Student: The target is the central HAT repeats domain-containing protein of pre-mRNA-splicing factor SYF1, from Amphimedon queenslandica.

Target sequence: MIQSKMESTTEFTEEDEVELELRLSRFENLMDSRPVLLSSVLLRQNPHNVHESHKRVALFEERPSNIIKTFTEAVQTVNIEQAVGKPHTLWTAFAMFYETNNQLPCR

Starting binder: PSPEEERQIAEALRLMRELARLKEEAERRGSPAAKILADFFQRVNTRVRGLTLVEMAVVIEREVARVRRLLAEVAAQ

Folding the sequences together gives this model.
Amino acid sequence: MIQSKMESTTEFTEEDEVELELRLSRFENLMDSRPVLLSSVLLRQNPHNVHESHKRVALFEERPSNIIKTFTEAVQTVNIEQAVGKPHTLWTAFAMFYETNNQLPCR
Amino acid sequence: PSPEEERQIAEALRLMRELARLKEEAERRGSPAAKILADFFQRVNTRVRGLTLVEMAVVIEREVARVRRLLAEVAAQ
Repeated sequence: MIQSKMESTTEFTEEDEVELELRLSRFENLMDSRPVLLSSVLLRQNPHNVHESHKRVALFEERPSNIIKTFTEAVQTVNIEQAVGKPHTLWTAFAMFYETNNQLPCR
Repeated sequence: PSPEEERQIAEALRLMRELARLKEEAERRGSPAAKILADFFQRVNTRVRGLTLVEMAVVIEREVARVRRLLAEVAAQ
């Protein structure tokens, strides 16, 4: 019936399935980290770019510790006179994130 | 952080959001409050460097108390 999928001469064991899943997970993690690496390079080149800090927060969807770290570092680093963008927007976004994330409720 | 500390952080951040909104409004109107609020954000950003979130909340509360007095003085003139 499904002859083309059974052309393999080696049996596909449970150990092969686990190994395949581990390899796919490692590859997916590598692909996911490339935008974060670029973000880190851009912020190293200009740590006062408020727009880039907001873009970095968006990369960490559903990762609240990374988002908090990004906002905290941004507000501690951006010099208002050198800023590209409006630095107070970092505080606004930080506050909105903290209020809506489960960091506010104790469970 | 403890539940009490989490509430302190949340309140401090809520205040920063409100003052950011006031800064935008003051800038749109050309109010002298705009310069006071710009200075407030510069002071906070400088003074929170290297602190934990709980320590930042303490600094923010003190700086908010300071700026509220300055804004009240402008409103009274």

Tutor: All the structures and binding effects here are computed predictions, not measurements.

Student: What happens with Ala20Arg and Arg49Gln in the binder?

Tutor: The mutant is far less likely to bind, by the model. In the baseline, Ala20 lies against the target's His88, and Arg49 hydrogen-bonds to the backbone of target Gln76. Arginine may crowd the space that alanine fills, but the mutant has no reliable placement, and either edit could be responsible.

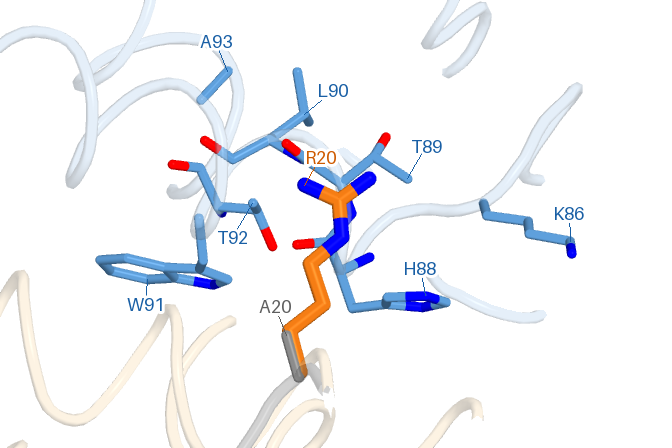
Ala20Arg overlaid on the baseline pose near target His88 and Trp91, with the old side chain gray, the new one orange and target residues blue. Each close-up shows one of several predicted models, with close polar atoms joined by dashes; the description keeps to bonds found in a majority of the models.

Student: What about Gly50Ala with Leu53Glu?

Tutor: That pair comes out far behind in the prediction. Position 50, in a loop, only grazes target Gln76 either way. Leu53, on the third helix, rests against target Phe94, whereas glutamate loses that contact and just brushes Ile68 and Thr72. Binder Glu6 also loses its hydrogen bond to target Tyr98. A charge may suit this greasy patch poorly, though losing the flexible glycine could matter too.

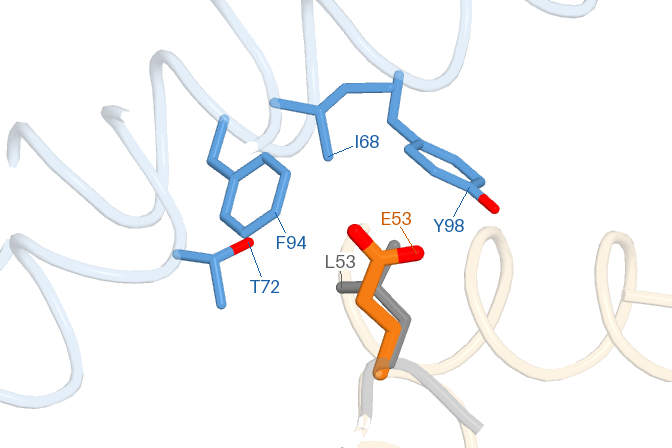
Leu53Glu beside target Ile68, Thr72, Phe94 and Tyr98.

Student: And Val48Thr alone?

Tutor: It is predicted to bind much more weakly. Both residues, at the end of the second helix, make the same backbone hydrogen bond to target Gln76, so the contacts don't explain the drop. Threonine swaps a methyl for a hydroxyl, so perhaps this site needs a nonpolar side chain.

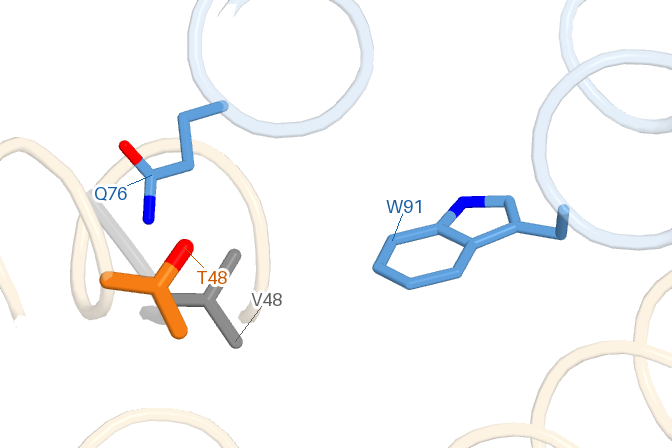
Val48Thr with target Gln76 and Trp91.

Student: How does Gln42Asn with Ile60Glu fare?

Tutor: The model finds it far less likely to bind, and cannot place it with confidence. In the baseline, Gln42 touches target Ile80, and Ile60 sits against target Trp91. Burying a charge beside that aromatic ring is plausibly costly, but this mutant doesn't separate the edits.

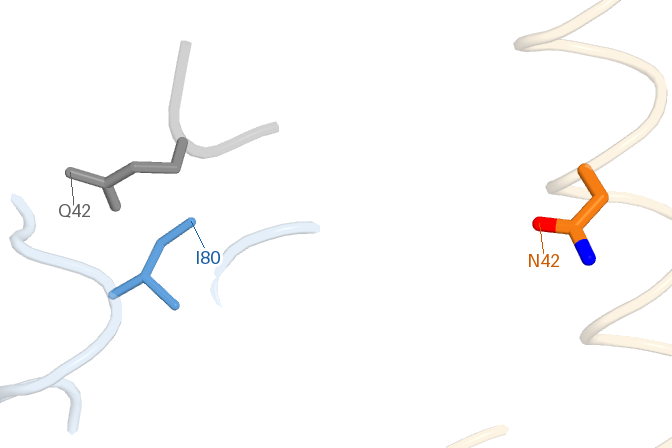
Gln42Asn overlaid on the baseline pose beside target Ile80.

Student: What do Ala20Gln and Met56Gln do?

Tutor: They put the design far behind in the prediction, with no trustworthy pose. Ala20 meets target His88 in the baseline, while Met56, on the third helix, leans on target Trp91. Glutamine adds bulk at one site and polarity at the other, and either could disturb the fit.

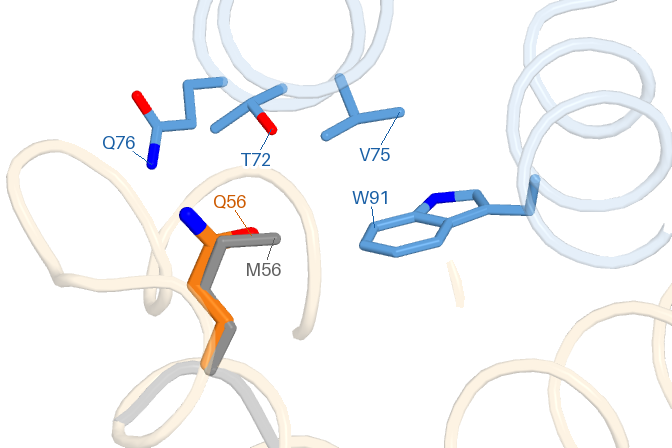
Met56Gln overlaid on the baseline pose among target Thr72, Val75, Gln76 and Trp91.

Student: Suppose the edits are Leu53Arg and Met56Ile?

Tutor: Predicted binding is much weaker. Arg53 leaves target Phe94 to touch Ile68 and hydrogen-bond to Tyr98. Ile56 keeps target Trp91 and adds Gln76. Meanwhile, on the first helix, Ala10 and Glu24 lose their packing against target Tyr98 and His88, respectively. The new contacts apparently don't repay those losses.

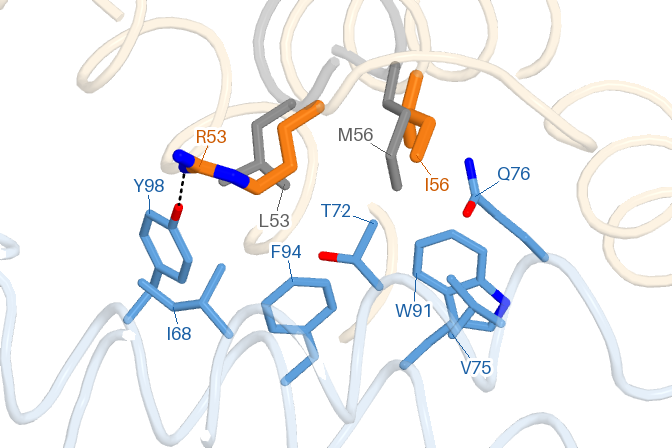
Leu53Arg and Met56Ile among target Ile68, Gln76, Trp91, Phe94 and Tyr98.

Student: What of Leu13Phe with Arg49Ser?

Tutor: This mutant comes out behind in the prediction. Phe13, on the first helix, meets the same target residues as leucine: Trp91, Phe94, Ala95 and Tyr98. Serine loses arginine's hydrogen bond to target Gln76, although binder Val48 now nestles against that residue. Binder Arg17 slips off target Ala95, and Leu53 off Phe94. Either edit might be the cause.

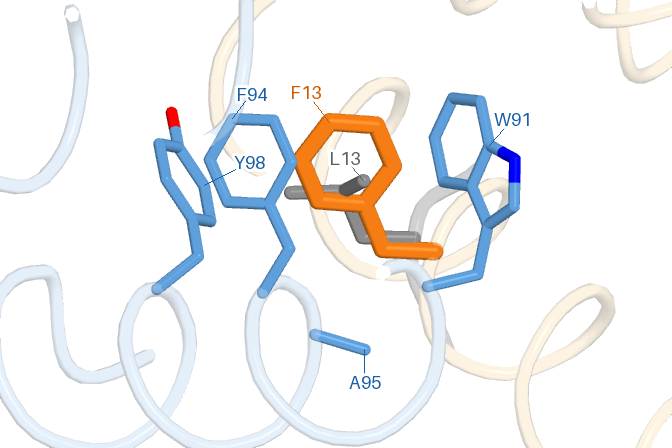
Leu13Phe against target Trp91, Phe94, Ala95 and Tyr98.

Student: And Lys23Tyr together with Gln42Asn?

Tutor: That mutant is predicted to bind more tightly, and becomes the baseline with both edits. Lys23, on the first helix, hardly reaches target His88, whereas tyrosine lays its ring against it. The shorter Asn42 still touches target Ile80. Binder Met56 gains target Thr72, while Arg17 loses Thr92. The aromatic contact is a plausible reason, though neither edit is isolated. Since Asn42 is tolerated here, Ile60Glu looks the likelier cause of the earlier drop.

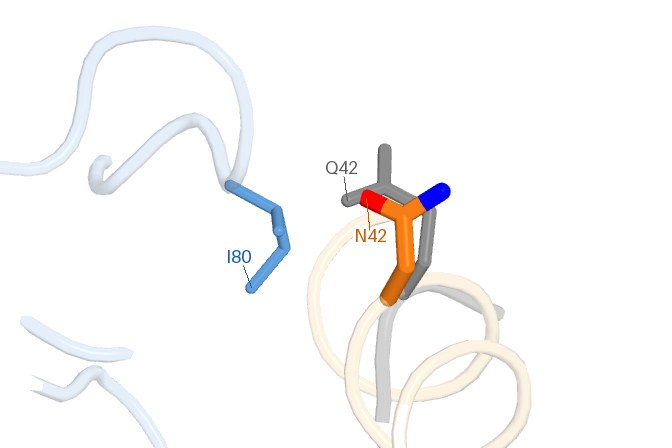
Gln42Asn next to target Ile80.

Student: What if Leu13Gly removes that side chain entirely?

Tutor: The prediction is about level, so the baseline keeps leucine. Glycine gives up the packing against target Trp91, Phe94 and Tyr98, and only skims Ala95. Binder Val48 picks up Trp91, while Met56 loses Thr72. The contacts don't explain why so large a loss costs so little.

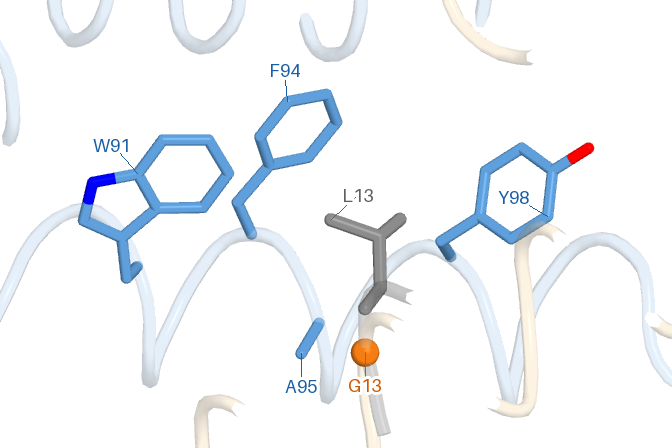
Leu13Gly facing target Trp91, Phe94, Ala95 and Tyr98.

Student: How about Arg49Lys?

Tutor: Predicted binding hardly changes, and arginine stays. Lysine keeps the positive charge in the loop but loses the hydrogen bond to the backbone of target Gln76. That suggests the bond is dispensable, at least with a similar side chain in place.

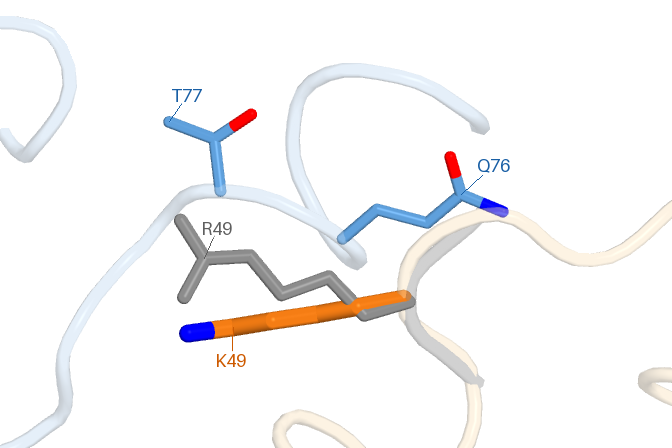
Arg49Lys near target Gln76 and Thr77.

Student: What comes of Glu6Tyr with Leu13Phe?

Tutor: It is about as likely to bind as the baseline, by the model, and neither edit is kept. Glu6 hydrogen-bonds to target Tyr98; tyrosine bonds to that residue's backbone and lies against both it and Gln103. Phe13 retains leucine's partners. Binder Arg17 regains target Thr92, but Leu53 loses Phe94 and Met56 loses Thr72, so gains and losses may cancel. Both Phe13 mutants lose that Leu53 contact, hinting that the ring competes for space.

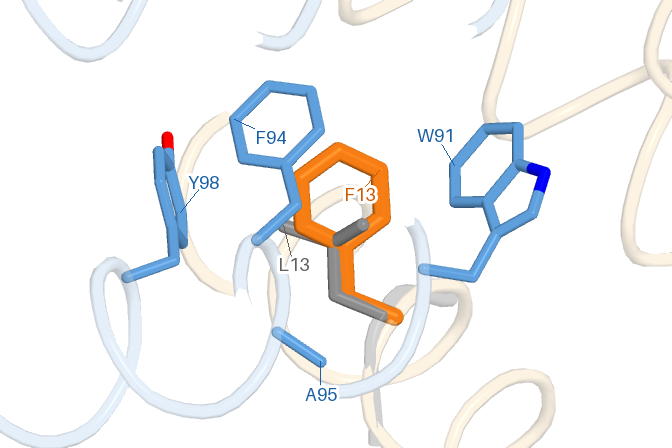
Leu13Phe amid target Trp91, Phe94, Ala95 and Tyr98.

Student: And Leu13Ile?

Tutor: By the model, it is less likely to bind. Isoleucine keeps target Phe94, Ala95 and Tyr98 but misses Trp91. Binder Asn45 trades its hydrogen bond to Trp91 for one to the backbone of target Val78, while Arg17 gains Thr92 and Val48 gains Gln76. Glycine also misses Trp91 without a penalty, so I would suspect isoleucine's shape, which branches close to the helix backbone.

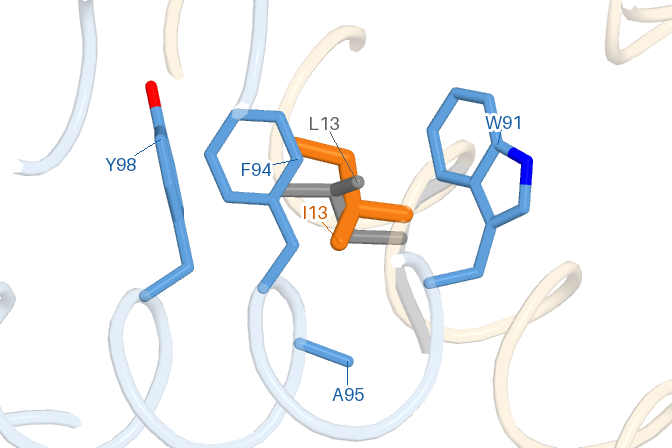
Leu13Ile with target Trp91, Phe94, Ala95 and Tyr98.

Student: What does Asn45Thr do?

Tutor: It comes out ahead in the prediction and joins the baseline. Asn45, on the second helix, hydrogen-bonds to target Trp91. Threonine instead bonds to the backbone of target Val75 and Val78, and fits against Gln76 and Thr77. Nearby, binder Asn42 gains hydrogen bonds to target Glu81 and the backbone of Ile80, and farther off Arg17 regains Thr92. A compact side chain with a hydroxyl and a methyl seems to suit the spot where the target's helix runs into a loop.

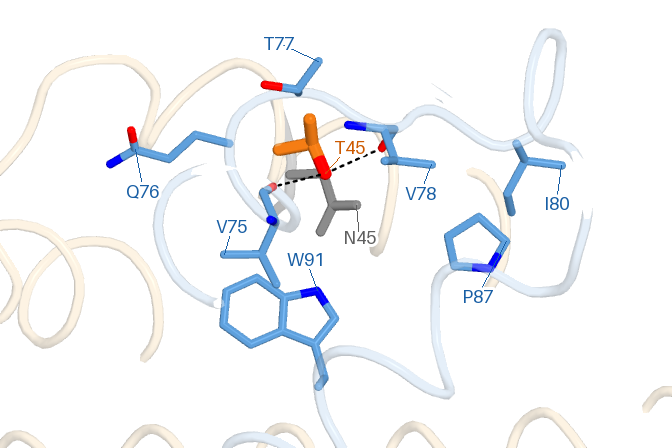
Asn45Thr among target Val75, Gln76, Thr77, Val78 and Trp91.

Student: How does Arg14Ile compare?

Tutor: It is predicted to bind more weakly. Both residues, on the first helix, have only marginal contact with target Ala95, and binder Ala10 even gains target Leu104. The contacts leave this unexplained, though an exposed helical site may prefer arginine to a greasy, branched residue.

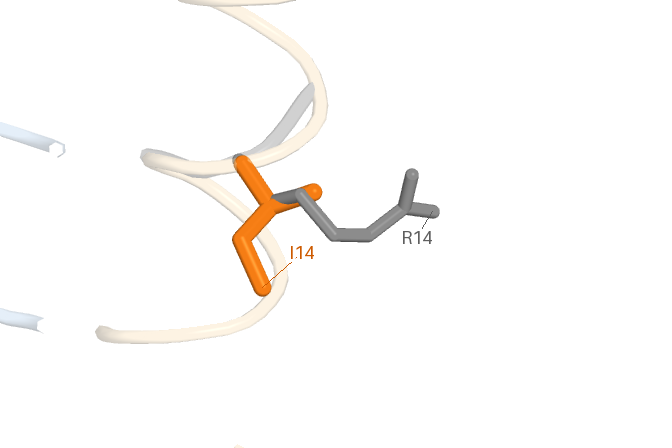
Arg14Ile, with no target residue close enough to be drawn.

Student: What about Leu51His?

Tutor: The model sees little difference, so leucine remains. This loop position hydrogen-bonds to target Gln76 through its own backbone, which histidine does just as well. That probably explains the tolerance.

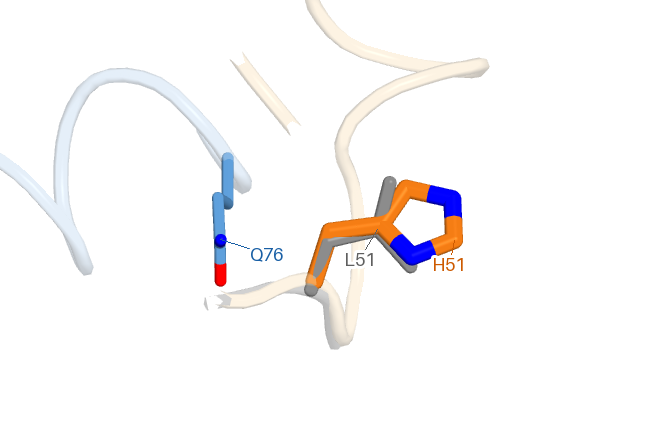
Leu51His beside target Gln76.

Student: And Arg49Leu with Leu53Asn?

Tutor: The pair falls far behind in the prediction. Leu49 loses the hydrogen bond to target Gln76, and Asn53 abandons target Phe94 to bond with Thr72. Binder Asn42 loses its bond to target Glu81, and Thr45 and Met56 lose their packing against Gln76. Every polar replacement of Leu53 comes with a large predicted drop, though always alongside another edit.

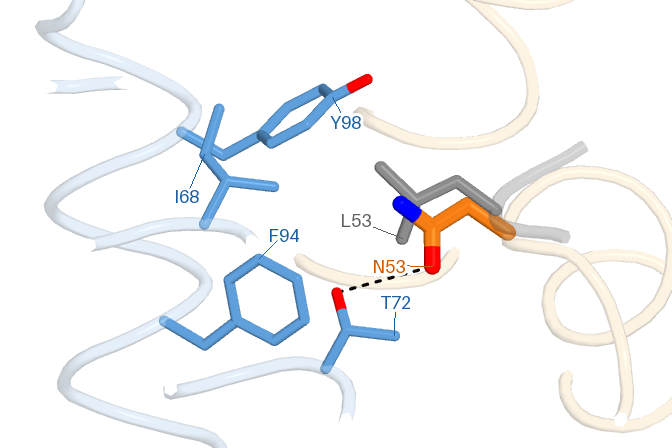
Leu53Asn near target Ile68, Thr72, Phe94 and Tyr98.

Student: Which design is best overall?

Tutor: The one carrying Lys23Tyr, Gln42Asn and Asn45Thr. It is predicted to bind far more tightly than the start, and its interface is modelled with confidence.

Final binder: PSPEEERQIAEALRLMRELARLYEEAERRGSPAAKILADFFNRVTTRVRGLTLVEMAVVIEREVARVRRLLAEVAAQ

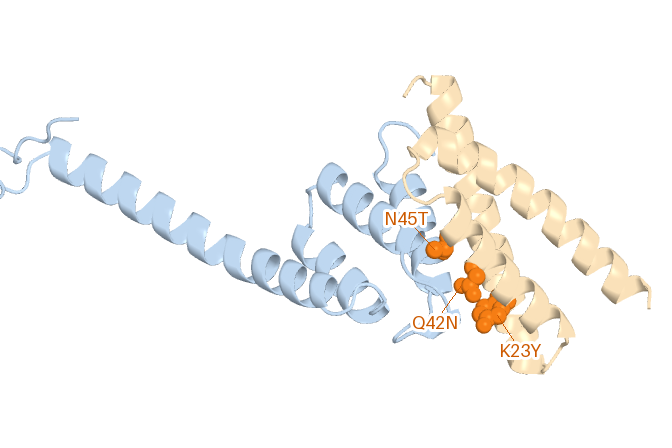
The whole final complex, with the target pale blue, the binder pale orange and side chains that differ from the start as orange spheres.

Student: So what does this target want from a binder?

Tutor: The predictions favor a nonpolar surface around target Trp91 and Phe94, supplied by binder Met16, Phe41, Val44, Leu53, Met56 and Ile60. Leu13 sits there too, but its side chain seems less essential. Beside target His88, they favor keeping Ala20 small, with aromatic Tyr23 and hydrogen-bonding Glu24 nearby.

Along the target's stretch from Val75 to Glu81, they favor compact hydrogen-bonding residues, Thr45 above all and probably Asn42, plus backbone bonds from binder positions 48 and 51 to Gln76. In the final model, binder Arg17 and Glu27 also form salt bridges with target Glu99 and Lys86, though no edit tests them.

The clearest things to avoid, by the model, are threonine at binder position 48 and isoleucine at 13 or 14. Paired edits also argue, less firmly, against bulk at 20 and against polar or charged side chains at 53, 56 and 60.